# Fitting a minibinder to RsbU

The target is Sigma-B regulation protein RsbU, a phosphoserine phosphatase from Cohnella; the sequence here may cover just one domain.

Target sequence: MSAPVTNDGYGGVSTVGRLLLMQDDLIQEADEAFCRLFGFTPHALTGIRFESILTRASQILYQLHFSPSLRLNGKVEEGRFTLKSGRAETVKIVVAAIAIQEGNEACYELLICQDR

Starting minibinder, 70 residues: SSEDSKARVIIIVYKVVRNVYRSLRRRRGGGAGPEEVREYAERVLRLLLEFLEDDGDDLEDLLELLAELE

A model of the two together, with the target as the first chain:
């Protein structure tokens, strides 16, 4: 009898990816789930700007409202964008973000999943 | 029409930039000085102008997403 598949992360596969951004939106860290979900290698993302993996329409939305809202309020509960995946596919995503302190540096933590 | 949609996009973007600009200037902490506020507005304008040079289906998608901010 095969074991049931779980997606709660205890022994299963995460459906939420995590990015850590510097305040200039450079990707400092991408976790394994993000890379697997969206087809990136672990080193492909470090040092590039998060908006560079979005479509042009999504870059406008990110810069117009999401990014300044995050800076002003320290969090954004939901933003919807279209990602250019590492598989050369466009993928709709949902993003939540919060400002956090990582050591002496203020950073942004993004939680990202597919919107379908 | 496409020209009506472009005009709508420009108006919505202007309104959002104006409101964000005011909020950034009013908030004194966190490194949001006058130079940073101007760079925000210039960055958004550049992205918008580059986007509007293309005649594509993306314009209606952008307009729909922008309308949710209004």
């Amino acid at each position: 009898m095969s074991a049931p598949v779980t997606n709660d992360g205890y022994g299963g596969v995460s459906t939420v990816g995590r990015l850590l951004l510097m305040q200039d939106d450079l990707i400092q860290e991408a976790d394994e789930a993000f890379c697997r979900l969206f087809g990136f290698t672990p080193h492909a993302l470090t040092g590039i700007r998060f908006e560079s993996i979005l479509t042009r329409a999504s870059q406008i939305l990110y810069q117009l409202h999401f990014s300044p809202s995050l800076r002003l309020n320290g969090k954004v509960e939901e933003g919807r964008f279209t990602l250019k995946s590492g598989r050369a596919e466009t993928v709709k995503i949902v993003v939540a973000a919060i400002a956090i302190q990582e050591g002496n540096e203020a950073c942004y933590e993004l939680l990202i999943c597919q919107d379908r | 029409s496409s020209e009506d949609s472009k005009a709508r996009v420009i108006i919505i973007v202007y309104k959002v930039v104006r409101n964000v600009y005011r909020s950034l200037r009013r908030r004194r902490g966190g490194g949001a000085g006058p130079e940073e506020v101007r760079e925000y507005a210039e960055r958004v304008l550049r992205l918008l102008l580059e986007f509007l040079e293309d005649d594509g289906d993306d314009l209606e998608d952008l307009l729909e997403l922008l309308a949710e901010l209004e």

The site is mostly helical. The target's A57, I60, L61, L64, P68 and L72 form a hydrophobic strip, bordered by polar residues including T55, R56, Q59, Q63 and H65. The binder faces it with three helices.

All structures and effects here come from a structure prediction model, and real binding may differ. Each variant is built on, and compared with, the best design so far, called the incumbent. Mutations are always in the binder, and target residues are marked as such.

## The charged rim and nearby helices

Binder D54, in a loop, forms a salt bridge with target R56. What does D54->R do?

Prediction: Affinity is far lower, and the binder cannot be placed reliably. Swapping an attractive pair for two positive charges is the likely cause.

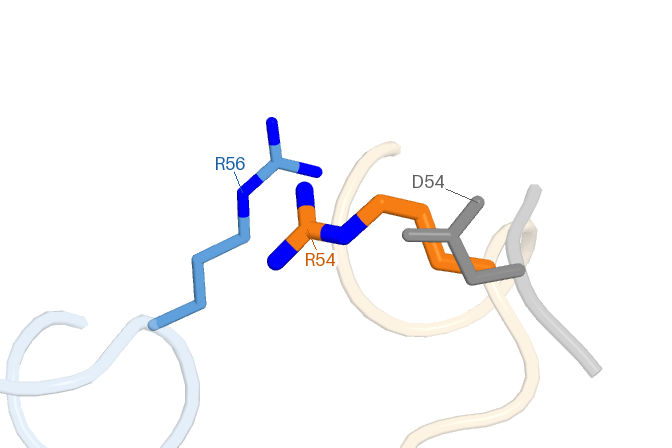
D54->R overlaid on the earlier pose near target R56, with the old side chain gray, the new one orange and the target blue. Throughout, dashed lines are the polar contacts of just the one model drawn; a bond that most other predictions lack is treated as absent in the text.

On helix 2, E36 pairs with target R71; on helix 3, L66 rests against target L61. What follows from E36->T with L66->P?

Prediction: Binding weakens greatly, leaving no dependable docking. Proline may distort the helix and threonine cannot keep the salt bridge, so either could be responsible.

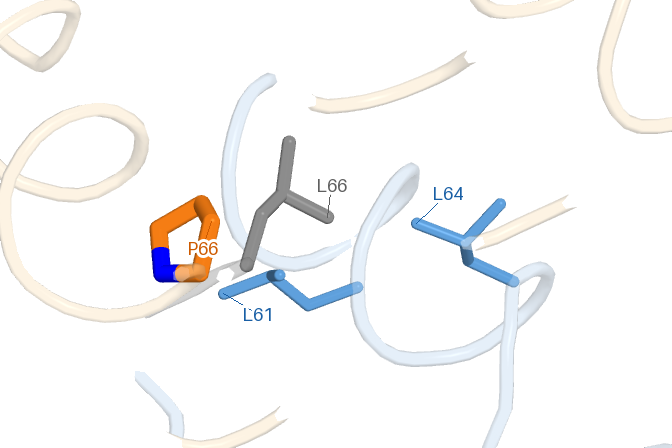
L66->P beside target L61 and L64.

S23 on helix 1 grazes target L72, while L47 on helix 2 lies against target I60 and Q63. How do S23->Y and L47->V fare?

Prediction: Affinity falls steeply, and the binding arrangement becomes uncertain. Tyrosine might crowd the edge, or the shorter valine might leave a gap.

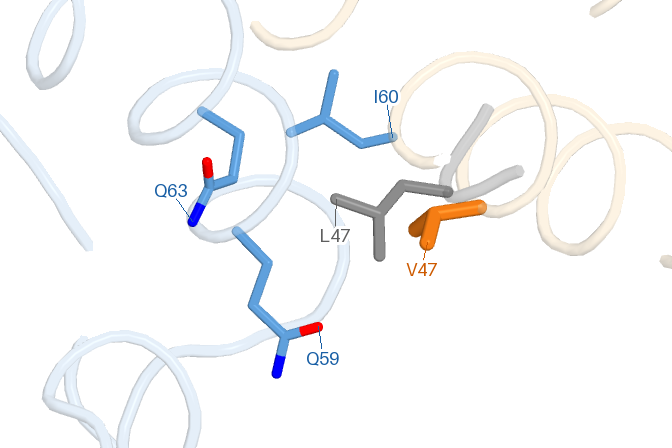
L47->V overlaid on the earlier pose, with target Q59, I60 and Q63.

## Around helix 3

Neither D57 in the loop nor E68 on helix 3 keeps steady contact with the target. Do D57->E and E68->G matter?

Prediction: Affinity is essentially unchanged, and the incumbent stays. Neither new residue engages the target, which probably explains the indifference.

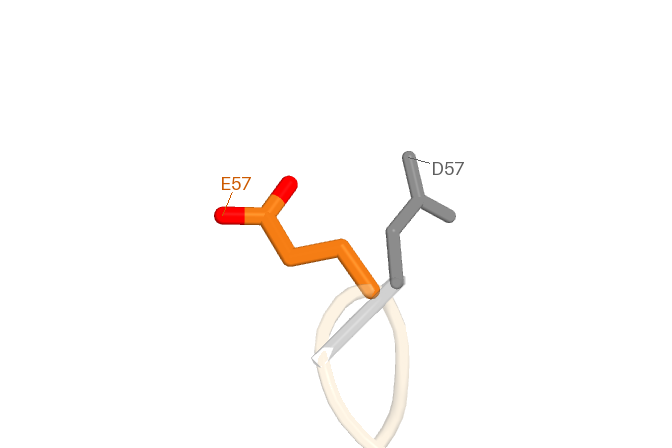
D57->E, with the old binder overlaid on the new pose and no target residue close enough to draw.

D58 and E64, both on helix 3, also lack steady target contacts. What about D58->E with E64->R?

Prediction: Binding strengthens, and this variant becomes the incumbent. E58 hydrogen-bonds to target T55 and the backbone of target A57, and packs against target R56 and A57. R64 sits near the like-charged target K92. Glutamate's extra carbon plausibly supplies useful reach, although the two mutations arrive together.

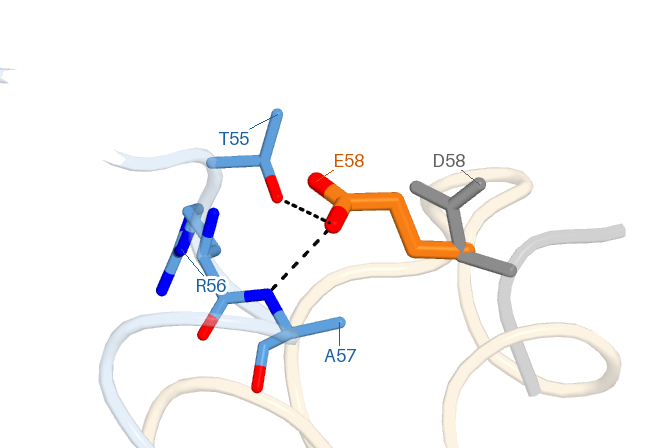
D58->E beside target T55, R56 and A57.

L66 leans on target L61. What happens with L66->F alone?

Prediction: Affinity is much lower, with no trustworthy placement. Phenylalanine is still hydrophobic, so its larger, rigid ring may simply not fit.

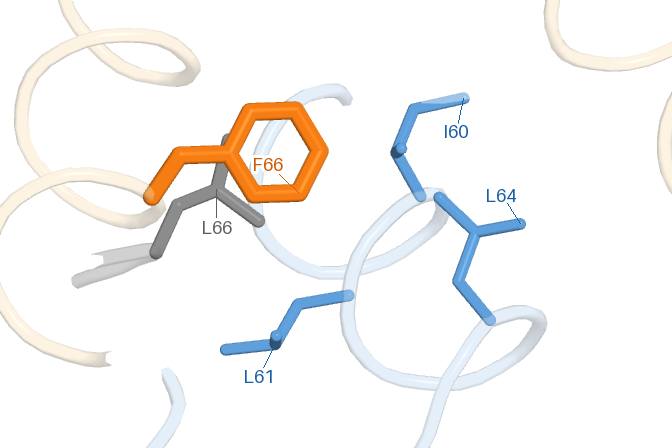
L66->F near target I60, L61 and L64.

R64 holds a positive charge near target K92. How does R64->H compare?

Prediction: Binding is about the same, so R64 stays. Histidine makes no steady target contact, and E36 loses its salt bridge to target R71. Arginine thus seems unnecessary here, pointing to E58 as the source of the earlier gain.

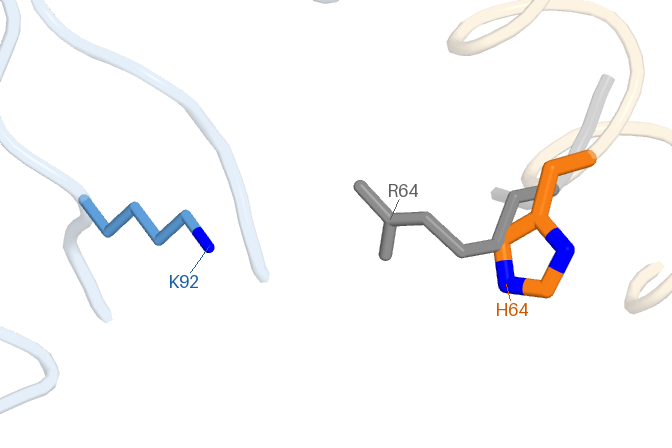
R64->H near target K92.

## Along the hydrophobic strip

On helix 1, V16 contacts target L64 and S23 skims target L72. What comes of V16->S with S23->I?

Prediction: The pair sharply weakens binding, and no clear complex emerges. Putting polar serine against a leucine is a plausible cause, but isoleucine's part cannot be separated.

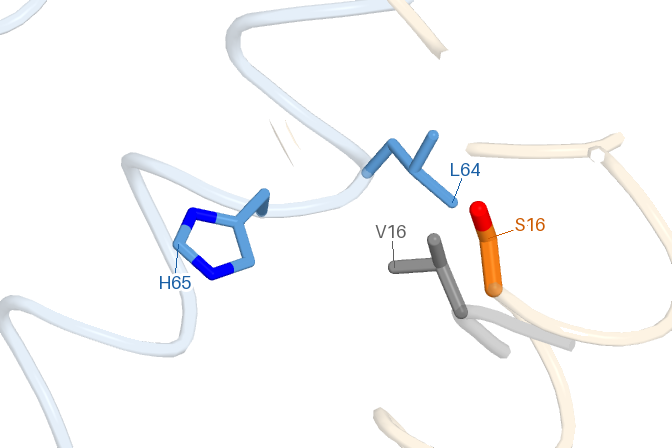
V16->S overlaid on the earlier pose, with target L64 and H65.

Y40 on helix 2 packs against target L64 and P68 and hydrogen-bonds to that leucine's backbone. What does Y40->L do?

Prediction: Affinity drops a long way, and the binder's position is unresolved. Leucine has neither the broad ring nor the hydroxyl, and either loss could matter.

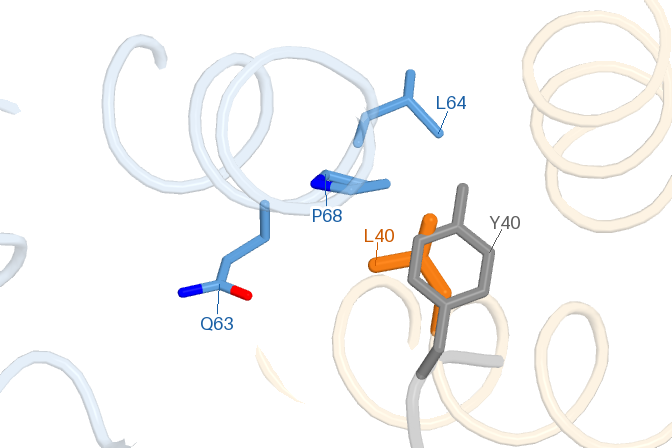
Y40->L beside target Q63, L64 and P68.

E50 on helix 2 just reaches target R56, and L69 on helix 3 rests on target H65. How do E50->L and L69->P fare?

Prediction: Binding is far weaker, without a reliable docked structure. Removing a negative charge near arginine may hurt, as may putting proline in the helix's final turn.

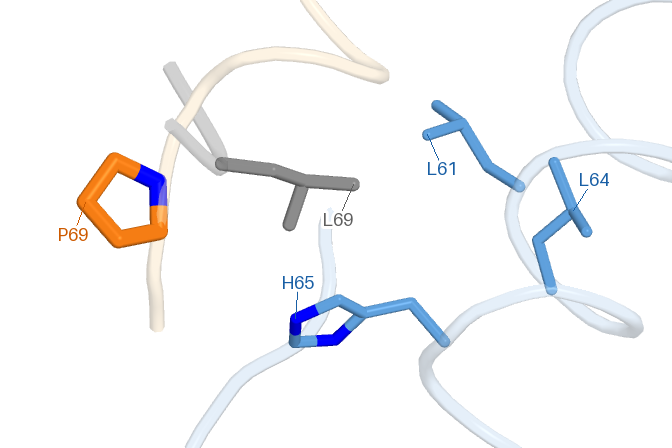
L69->P near target L61, L64 and H65.

In the incumbent, L47 lies against target Q63. Does L47->I, a swap between isomers, make a difference?

Prediction: Affinity is much lower, and the docking is again uncertain. Isoleucine, like the valine tried earlier, branches next to the backbone, which may suit this helical position poorly.

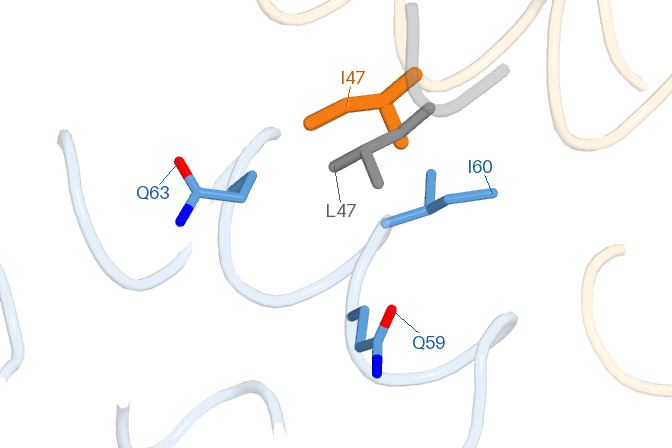
L47->I beside target Q59, I60 and Q63.

V17 on helix 1 only brushes target L64. What happens with V17->M?

Prediction: Affinity is higher, and M17 joins the incumbent. Methionine packs against target L64, probably because its longer, flexible chain spans the gap. Elsewhere, L47 gains contact with target Q59, while E36 loses its salt bridge to target R71, suggesting that this pair is dispensable.

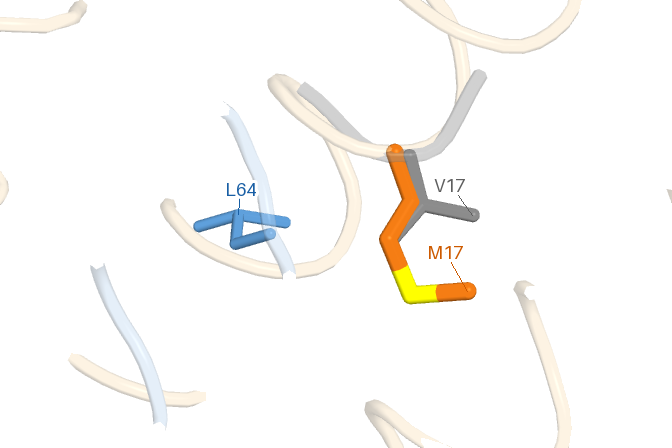
V17->M beside target L64.

## Where the strip meets its borders

S23 still makes only glancing contact with target L72. What does S23->E do by itself?

Prediction: Binding weakens. Glutamate's contact is just as marginal, so the contacts offer no clear explanation, though a charge beside leucine may be unfavorable.

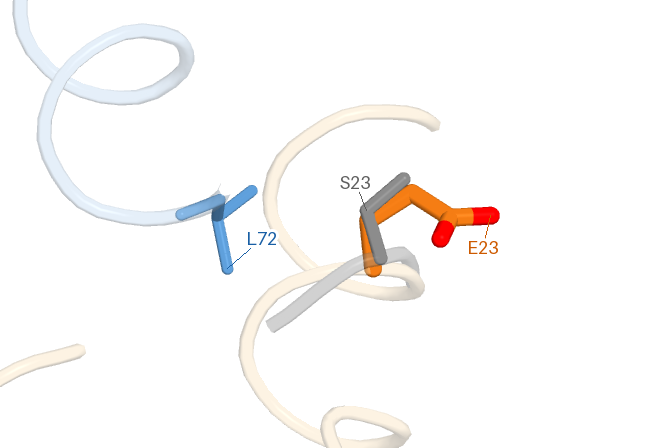
S23->E near target L72.

L47 now nestles against target Q59, I60 and Q63. How does L47->M compare?

Prediction: Affinity is lower. Methionine keeps the same partners, but helix 3 contacts shift: E58 loses its hydrogen bond to target T55, and L69 replaces L62 against target L61. Together with the isoleucine result, this suggests that leucine's exact shape matters.

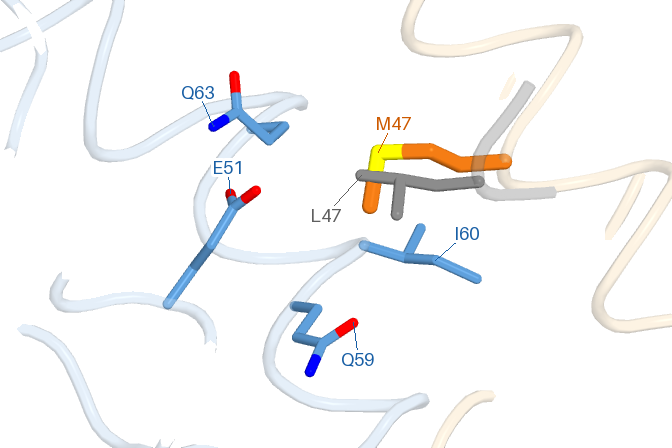
L47->M among target E51, Q59, I60 and Q63.

D54 pairs with target R56, while D61 on helix 3 scarcely meets target K92. What results from D54->R with D61->E?

Prediction: Together they weaken binding. R54 packs against the like-charged target R56, and E61 contacts target A57 and hydrogen-bonds to target T82. L47 loses target Q59, E58 loses its bond to target T55, and L69 again replaces L62 on target L61. Repulsion probably still costs something; the milder loss than with D54->R alone could reflect E61 or the changed incumbent.

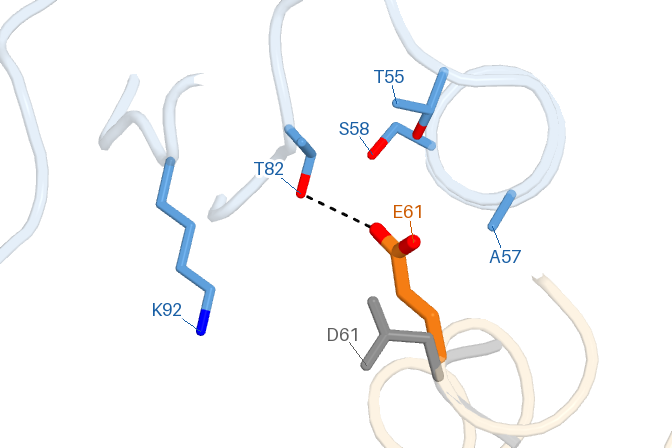
D61->E near target T55, A57, S58, T82 and K92.

V20 on helix 1 sits against target P68, and L66 against target L61. What about V20->T with L66->V?

Prediction: Affinity declines. T20 still meets target P68, but V66 only grazes target L61 and L64. Although E36 regains its salt bridge, V16 loses target H65, M17 loses target L64, and E58 loses its bond to target T55. Valine's shorter reach or threonine's polarity could be to blame.

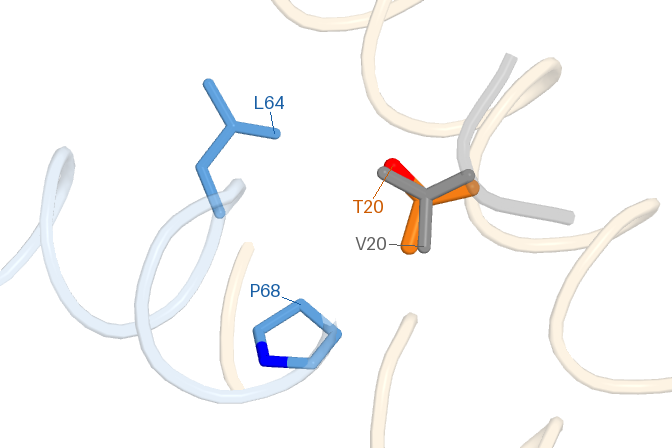
V20->T beside target L64 and P68.

F51 on helix 2 covers target R56, A57 and I60. What does F51->M do?

Prediction: Binding weakens substantially. Methionine keeps target R56 and I60 but misses A57. E58 loses its hydrogen bonds and V16 loses target H65, while L48 and L69 pick up target I60 and L61, respectively. The ring may help seat the binder so that E58 can reach its partners.

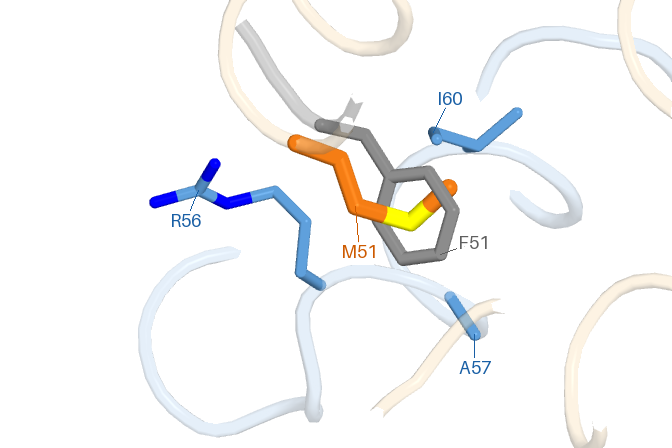
F51->M beside target R56, A57 and I60.

R43 on helix 2 lies along target Q63. How does R43->M fare?

Prediction: Affinity is far lower. Methionine still contacts target Q63, while M17 no longer packs against target L64. These changes hardly explain so large a drop, though arginine's polar tip may suit this border better.

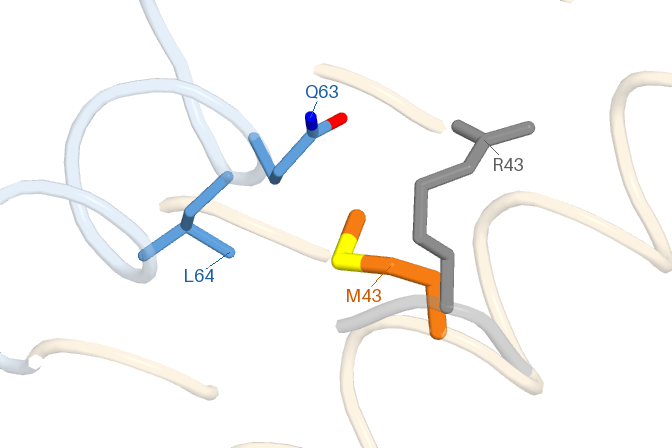
R43->M near target Q63 and L64.

## The whole interface

The best design carries V17->M, D58->E and E64->R, and its predicted affinity is far higher than the starting design's. Its interface is modelled with confidence.

Final sequence: SSEDSKARVIIIVYKVMRNVYRSLRRRRGGGAGPEEVREYAERVLRLLLEFLEDDGDELEDLLRLLAELE

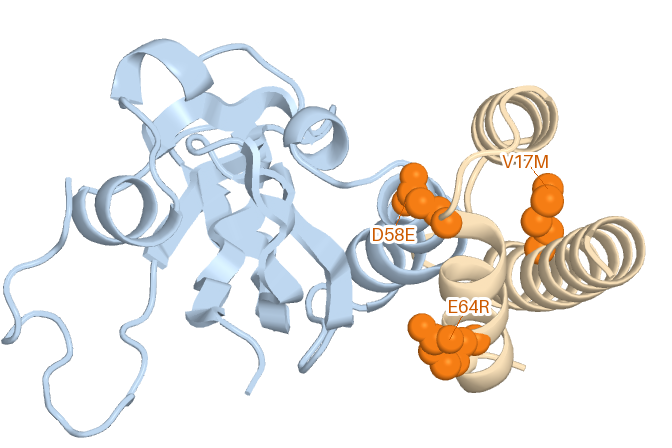
The final complex, with the target pale blue, the binder pale orange and the mutated side chains as orange spheres.

The predictions favor closely fitted hydrophobic side chains along the target's strip. Binder V13, V16, M17, Y40 and V44 surround target L64, with methionine preferred over valine at 17 and tyrosine over leucine at 40. V20 and L24 cover target P68 and L72, while R27 hydrogen-bonds to the latter's backbone. L62, L65 and L66 meet target L61, and L69 meets target H65. Shape appears to count: leucine is favored at 47 and 66, and phenylalanine at 51.

At the borders, the predictions favor aspartate at 54 opposite target R56, glutamate at 58 reaching target T55 and A57, and arginine at 43 beside target Q63. Binder positions 57, 64 and 68 look tolerant of the changes tried. The predictions argue against a positive charge at 54, glutamate at 23, branching near the backbone at 47 and phenylalanine at 66. Less certainly, because these appear only in paired mutations, they also disfavor prolines in helix 3 and polar replacements for the valines at 16 and 20.